# Variants of an antibody Fv against the sulfur carrier protein ThiS

The starting design is an antibody Fv that sits across strands and adjoining loops of ThiS, a sulfur carrier protein from Alphaproteobacteria. Every structure and binding effect described here is computed, not measured.

Target sequence: MSATISVNGLQKAATATTVFDLLREESIDPGARFLAVAINGTVVPRSKWDGAQINPGDDIEIVSAAPGG

Starting design: VH: EVQLVQSGAEVKKPGESLKISCKGSGYTFTLYKIGWVRQMPGKGLEWMGYIIVDSGLPRYSEKFKVQVTISADKSISTAYLQWSSLKASDTAMYYCARYDYLPSISSALAVWGQGTLVTVSS VL: DIVMTQTPLSLSVTPGQPASISCRSSQSVEDDFGINYLHWYLQKPGQSPQLLIYEASNRFSGVPDRFSGSGSGTDFTLKISRVEAEDVGVYYCMQKYQAPTTFGQGTKVEIK

Backbone model:
Amino acid sequence: MSATISVNGLQKAATATTVFDLLREESIDPGARFLAVAINGTVVPRSKWDGAQINPGDDIEIVSAAPGG
Amino acid sequence: EVQLVQSGAEVKKPGESLKISCKGSGYTFTLYKIGWVRQMPGKGLEWMGYIIVDSGLPRYSEKFKVQVTISADKSISTAYLQWSSLKASDTAMYYCARYDYLPSISSALAVWGQGTLVTVSS
Amino acid sequence: DIVMTQTPLSLSVTPGQPASISCRSSQSVEDDFGINYLHWYLQKPGQSPQLLIYEASNRFSGVPDRFSGSGSGTDFTLKISRVEAEDVGVYYCMQKYQAPTTFGQGTKVEIK
């Protein structure tokens, strides 16, 4: 399947085109605190989510957790 | 108990192929990525790459991209590191490690295998 | 690639005395929210590496509280408040902010 990505280690259809779109597809509030995103092992700063491209085969990590401090 | 158990030590000659294994237990294998780390004798740790177990898609350090193959068989909870033709310079300890989803992104290698010593000599 | 530089490379410590290891990255490993993707590992003699500190300052489960991490951006420090015999080994910092993942050279800690 050339039209797939990985989100937190699980395969998903590649429908989102930016990090922002992906967050919306996953029902994650882009304004949430302590939200971190990485593409292919590189952290994407929140300021760049609107323009950060997601391509087929990409490894995306999204974590929404309250840090223990 | 979460564990990664690696296959045993190997003594090989240059030009031979080799596939070493890393078996995960005590957790759902497909939910995590497995990385590989090389340590040459007396040297530090070098990241080689990882595999997204669910999709079978590996990603490599540029240094190792054409030298090894990283793969997995999720039906037996096992990741692999493979050479088609070993060189003496491949002599090293090889570790597998699981990336953990700590309070943020899966960025820490929290569970390590015991290591597989590969010796390549004529 | 982000180069991780550790100082010192070797450290000889009297038992019960503190130890401090520096790790500097060639680029910031801190995101917009102040999270530092910098981790510390210990490799005891003959053993696999073990995670000590994640995200610069958080102790991993089971790690004694004599270990602490601090720093941000490009400058990080691992401190051992009182070194014990079981703390000997090689300490590595690692960044996973930007691919490829890179380790520092290691700092060998010995008891004198």

Numbering is sequential along each chain. Binder residues are marked heavy or light, and all others belong to the target.

Heavy K33 forms salt bridges with target D59 and E61, while light K96 also pairs with E61. CDR-H2 lies against S6, G9 to Q11 and G57. CDR-L3 makes backbone hydrogen bonds with G41 and V43, and CDR-L1 reaches the helical R46. Each step alters the incumbent, the best design so far.

## Step 1: heavy Y50Q, light Q98M

Predicted binding moves downward after heavy Y50Q and light Q98M. In the incumbent, heavy Y50 rests on D59 and hydrogen-bonds to it, and light Q98 lies against T42. The variant cannot be placed reliably, so its contacts offer no explanation. The starting design stays.

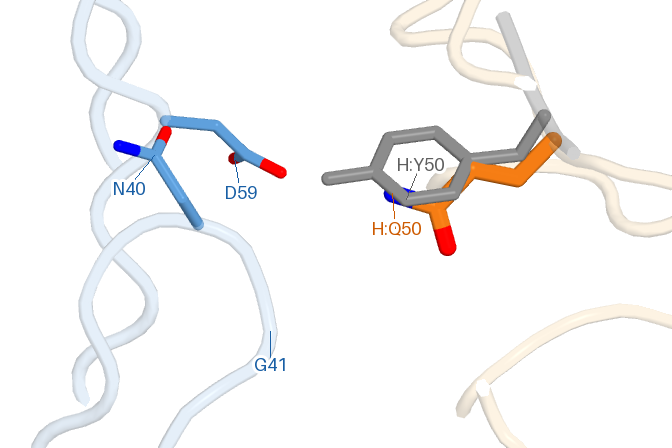
Heavy Y50Q near target N40, G41 and D59, with the old side chain gray, the new one orange and target residues blue. In every panel, a dashed line is a polar contact in that particular model; only those that persist from model to model count as bonds in the text.

## Step 2: heavy R59Y, light Y37D

Given heavy R59Y and light Y37D, the Fv is expected to bind far worse, and neither swap is kept. Heavy R59 hydrogen-bonds to N40 and the G57 backbone, and light Y37 covers V43. The variant's pose is uncertain, though a carboxylate beside the nonpolar V43 is plausibly costly.

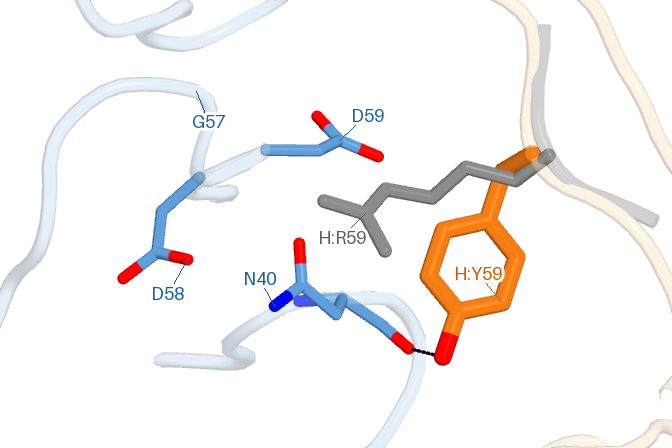
Heavy R59Y near target N40, G57, D58 and D59.

## Step 3: heavy I105L, light I35F

Heavy I105L and light I35F tighten the modelled hold on the target. Heavy L105, in CDR-H3, keeps A36 and exchanges V63 for F34 and A65. In CDR-L1, light F35 reaches target F34, whereas the isoleucine has no steady partner. Better burial of F34 may explain the gain, and both swaps enter the incumbent.

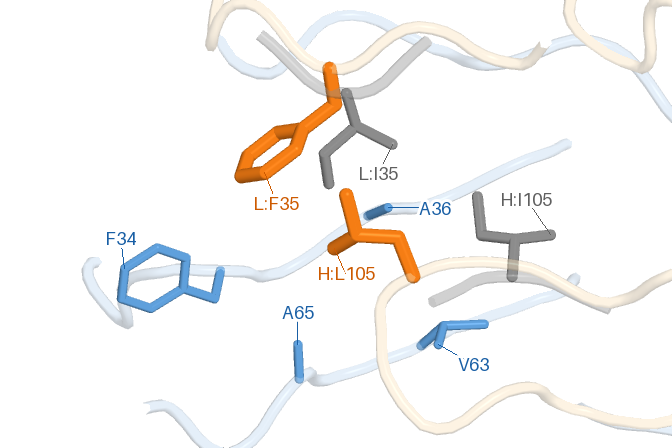
Heavy I105L and light I35F near target F34, A36, V63 and A65, with the old binder laid onto the new pose.

## Step 4: heavy S107R, light Y97Q, light Q98T

Applied to the incumbent, heavy S107R, light Y97Q and light Q98T strongly disfavor predicted binding. Heavy R107 replaces serine's hydrogen bond to E61 with a salt bridge and reaches the G41 backbone, but light K96 loses its own bridge to E61. The arginine may therefore displace an existing partner. Both light swaps leave their contacts unchanged, and all three are dropped.

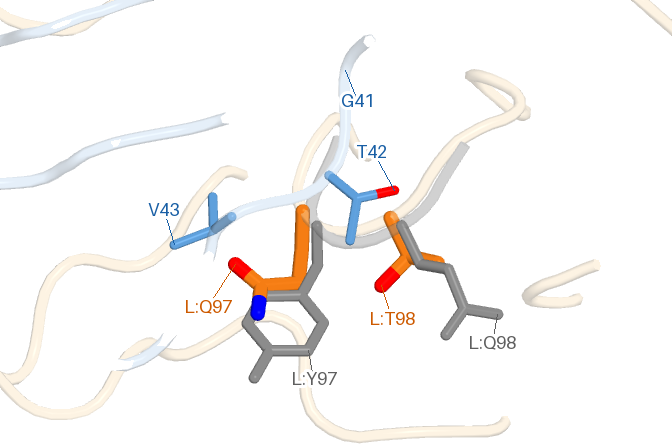
Light Y97Q and light Q98T near target G41, T42 and V43.

## Step 5: heavy L57V, light Y37N

Computed binding falls steeply after heavy L57V and light Y37N. Heavy L57 rests on the loop residue G57 and light Y37 on V43, but their smaller replacements only graze these partners. Both positions probably need the reach of the larger side chains, which the incumbent retains.

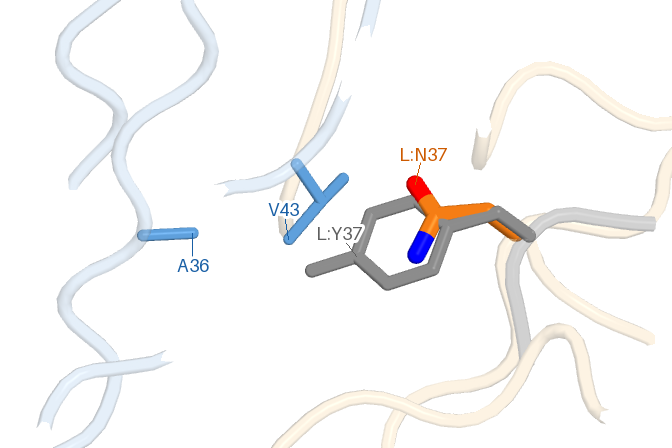
Light Y37N near target A36 and V43.

## Step 6: heavy P103I, light Y97F

With heavy P103I and light Y97F, the Fv is predicted to bind worse, so the incumbent stands. Heavy 103 loses only faint contact with A65 and A66, and light F97 preserves the packing and backbone hydrogen bond at V43. These contacts explain little, although proline may help shape CDR-H3.

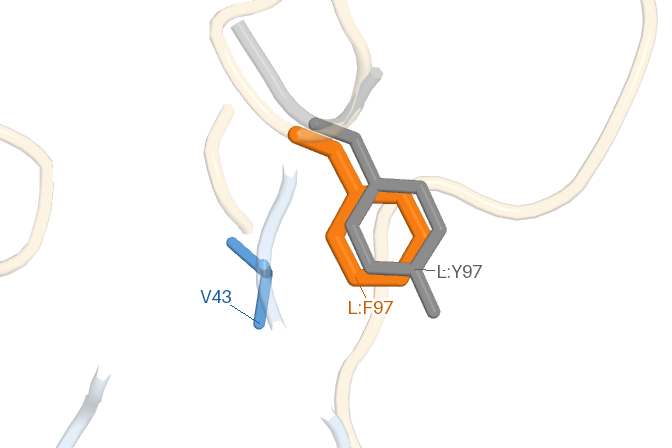
Light Y97F beside target V43.

## Step 7: heavy S55G, light F35L

Heavy S55G and light F35L loosen the computed hold and are discarded. Glycine gives up most of serine's contact with Q11, and leucine lacks the ring's steady contact with F34. Either loss could contribute, as could added flexibility in CDR-H2.

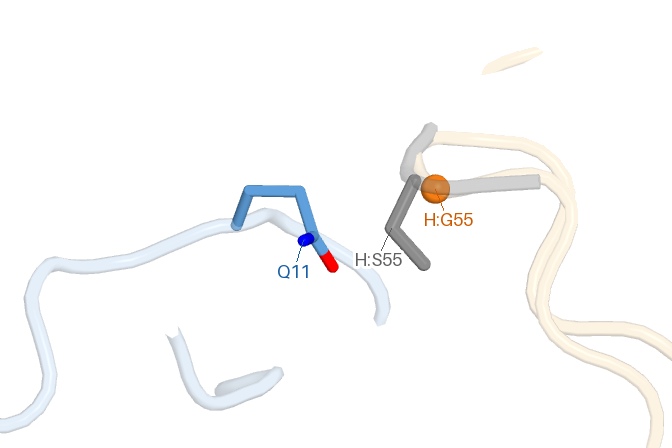
Heavy S55G beside target Q11.

## Step 8: heavy L31Q, light F35N

Heavy L31Q and light F35N are together about neutral for predicted binding, and the incumbent stays. Leucine's packing against L10 gives way to glancing contact with N8 and L10, and light 35 again loses F34. The contacts do not explain this tolerance, which argues against light F35 being essential.

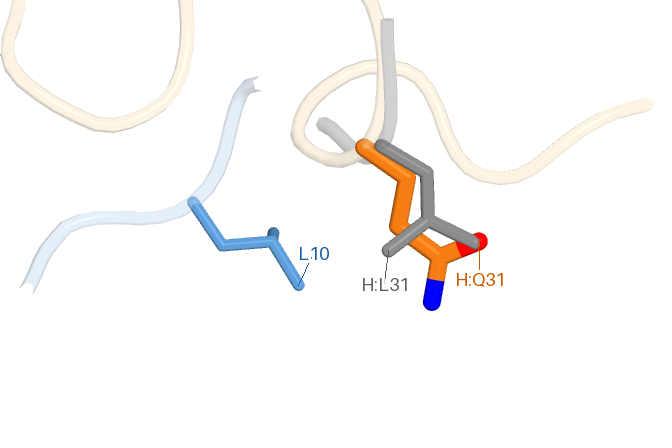
Heavy L31Q beside target L10.

## Step 9: heavy I52V, heavy S104F, heavy L105I

Modelled binding moves upward after heavy I52V, S104F and L105I, and all three carry forward. Heavy V52 keeps G9 and D59 but loses S6. Heavy F104 settles against A65, which serine only brushes, while heavy I105 gives up F34, A36 and A65 and merely skims V63. The new ring may offset these losses, but its share is not isolated.

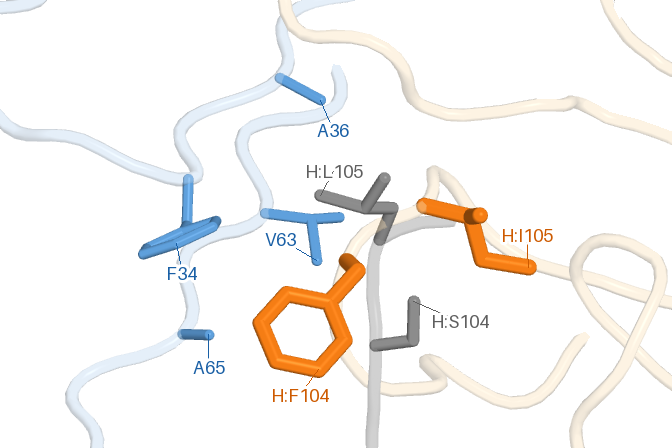
Heavy L105I and heavy S104F near target F34, A36, V63 and A65.

## Step 10: heavy R59Y, light F33W

Given heavy R59Y and light F33W, the Fv is expected to bind better and becomes the incumbent. Heavy Y59 loses arginine's salt bridge to D58 and hydrogen bond to N40, yet keeps the G57 backbone bond and lies against N40 and D59. Light W33 retains R46, spreads over R33 and F34, and trades packing on L35 for a bond to its backbone. Heavy Y101 also gains V63. Since heavy R59Y is tolerated here, light Y37D is the likelier liability in step 2.

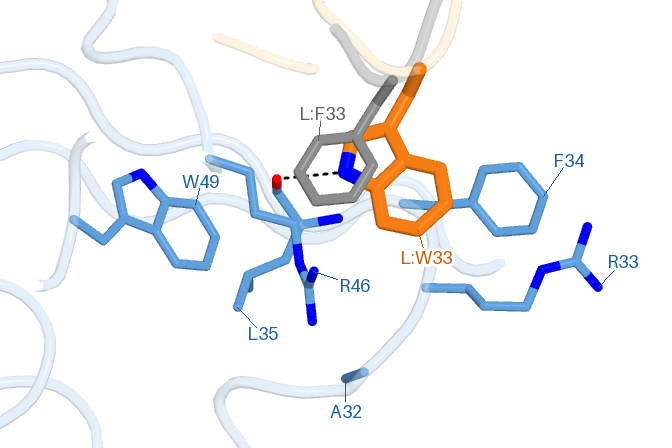
Light F33W near target R33, F34, L35 and R46.

## Step 11: light W33D, light Y37F, light Q98K

Light W33D, Y37F and Q98K leave the predicted hold about the same and are not adopted. Light D33 forms a salt bridge with R46 and bonds to the F34 and L35 backbone, and light K98 meets T42. Light F37 still covers V43, suggesting that the ring matters more than the hydroxyl. CDR-H3 gains contacts at N8 and A65 but loses packing at A36, E61 and V63, so the changes may cancel.

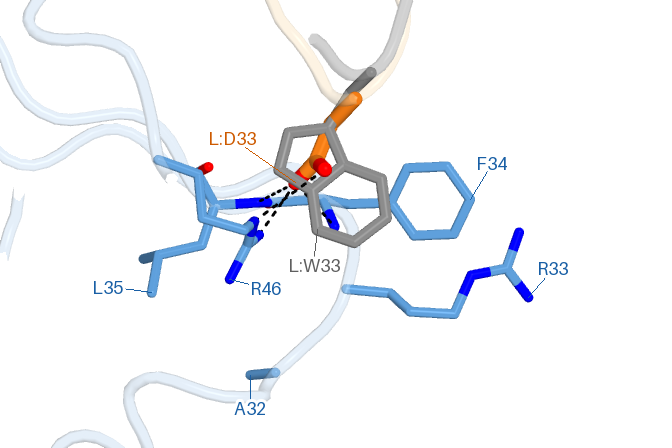
Light W33D near target F34, L35 and R46.

## Step 12: heavy K33R, heavy S55Y, light D32W

Heavy K33R, heavy S55Y and light D32W disfavor computed binding and are set aside. Heavy R33 keeps both salt bridges, heavy Y55 extends from Q11 to T4, I5, S6 and G57, and light W32 spreads over the surface around P45. However, light 32 loses its hydrogen bond to the R46 backbone, heavy D54 loses L10 and Q11, and heavy Y101 loses N8. The added bulk may disrupt more than it supplies.

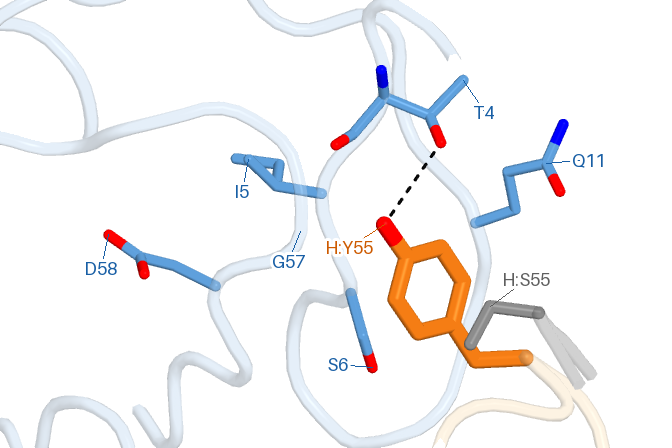
Heavy S55Y near target T4, I5, S6, Q11 and G57.

## Step 13: light D31N, light W33F

Predicted binding rises after light D31N and W33F, and both join the incumbent. Light F33 lies on F34, L35 and A36, giving up tryptophan's backbone bond and its contacts with R33 and R46. Light 31 shifts from grazing V43 to grazing A36, and CDR-H3 loses some packing. The contacts give no clear reason for the gain, though removing a charge near nonpolar surface may help.

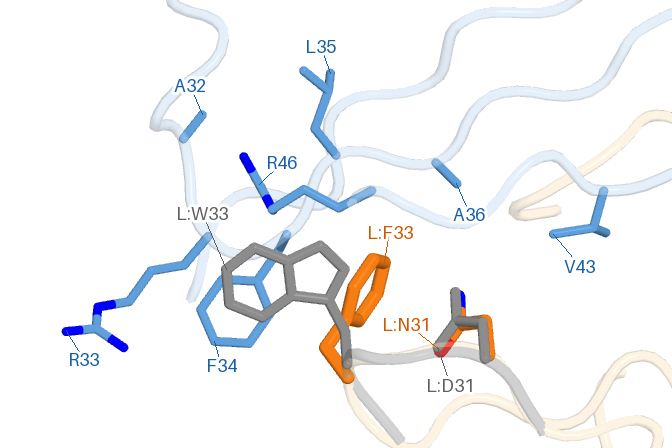
Light W33F and light D31N near target F34, L35, A36, V43 and R46.

## Step 14: heavy D54M, light D32W

With heavy D54M and light D32W, the Fv is expected to bind far worse, and the incumbent holds. Methionine keeps L10 but loses the bond to the Q11 backbone. Tryptophan leans on R46 and bonds to the backbone of L35 instead of R46. CDR-H3 also loses hydrogen bonds to G9 and E61. As in step 12, both aspartates lose their backbone bonds, suggesting that they help seat the Fv.

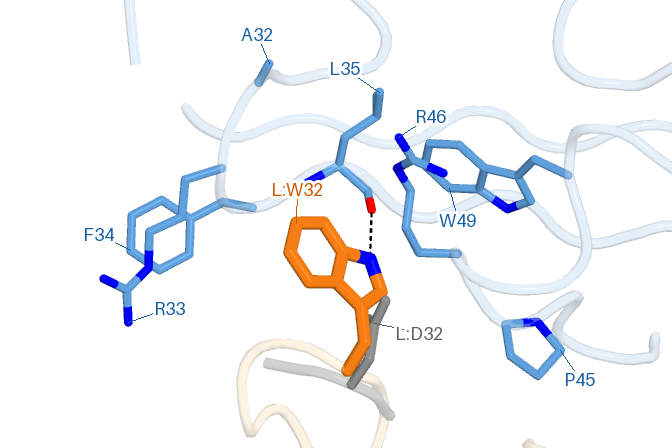
Light D32W near target L35, P45 and R46.

## Step 15: heavy Y59W, heavy S107G

Heavy Y59W and S107G greatly loosen the modelled hold and are not kept. Tryptophan still covers N40 and D59 but lacks tyrosine's bond to the G57 backbone. Glycine loses serine's hydrogen bonds to E61, and heavy Y101 parts from N8 and G9. Lost polar anchoring is a likely cause.

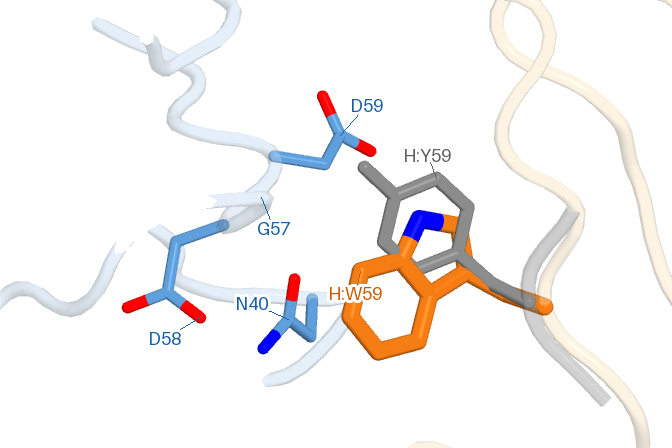
Heavy Y59W near target N40, G57, D58 and D59.

## Heavy I52V, R59Y and S104F with light D31N and I35F

The best design is that of step 13, which is predicted to bind far better than the start and has a confidently modelled interface. It carries heavy I52V, R59Y and S104F and light D31N and I35F, while heavy I105 and light F33 are back to their starting identities.

Final design: VH: EVQLVQSGAEVKKPGESLKISCKGSGYTFTLYKIGWVRQMPGKGLEWMGYIVVDSGLPYYSEKFKVQVTISADKSISTAYLQWSSLKASDTAMYYCARYDYLPFISSALAVWGQGTLVTVSS VL: DIVMTQTPLSLSVTPGQPASISCRSSQSVENDFGFNYLHWYLQKPGQSPQLLIYEASNRFSGVPDRFSGSGSGTDFTLKISRVEAEDVGVYYCMQKYQAPTTFGQGTKVEIK

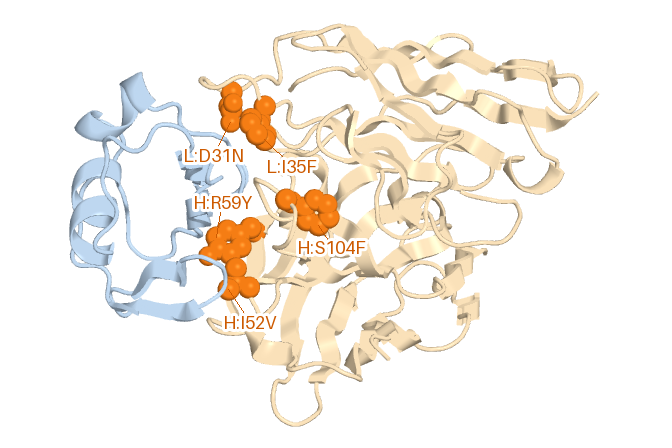
The final complex, with the target pale blue, the binder pale orange and side chains that differ from the start as orange spheres.

## What ThiS asks of a binder

The predictions favor designs that surround the acidic D59 and E61 with lysines at heavy 33 and light 96 and hydroxyls at heavy Y50, S106 and S107. Exposed target backbone supplies further anchors: Q11 for heavy D54, G57 for heavy Y59, R46 for light D32, and G41 and V43 for the CDR-L3 main chain.

For packing, they favor an aromatic ring at light 37 over V43, leucine at heavy 57, and phenylalanine at light 33 on the F34 to A36 patch, alongside a neutral light 31. They disfavor variants that shrink heavy 57 or light 37, put bulky residues at heavy 54 or light 32, or replace heavy S107 with arginine or glycine. Because every step combines swaps, these single-position preferences remain inferences.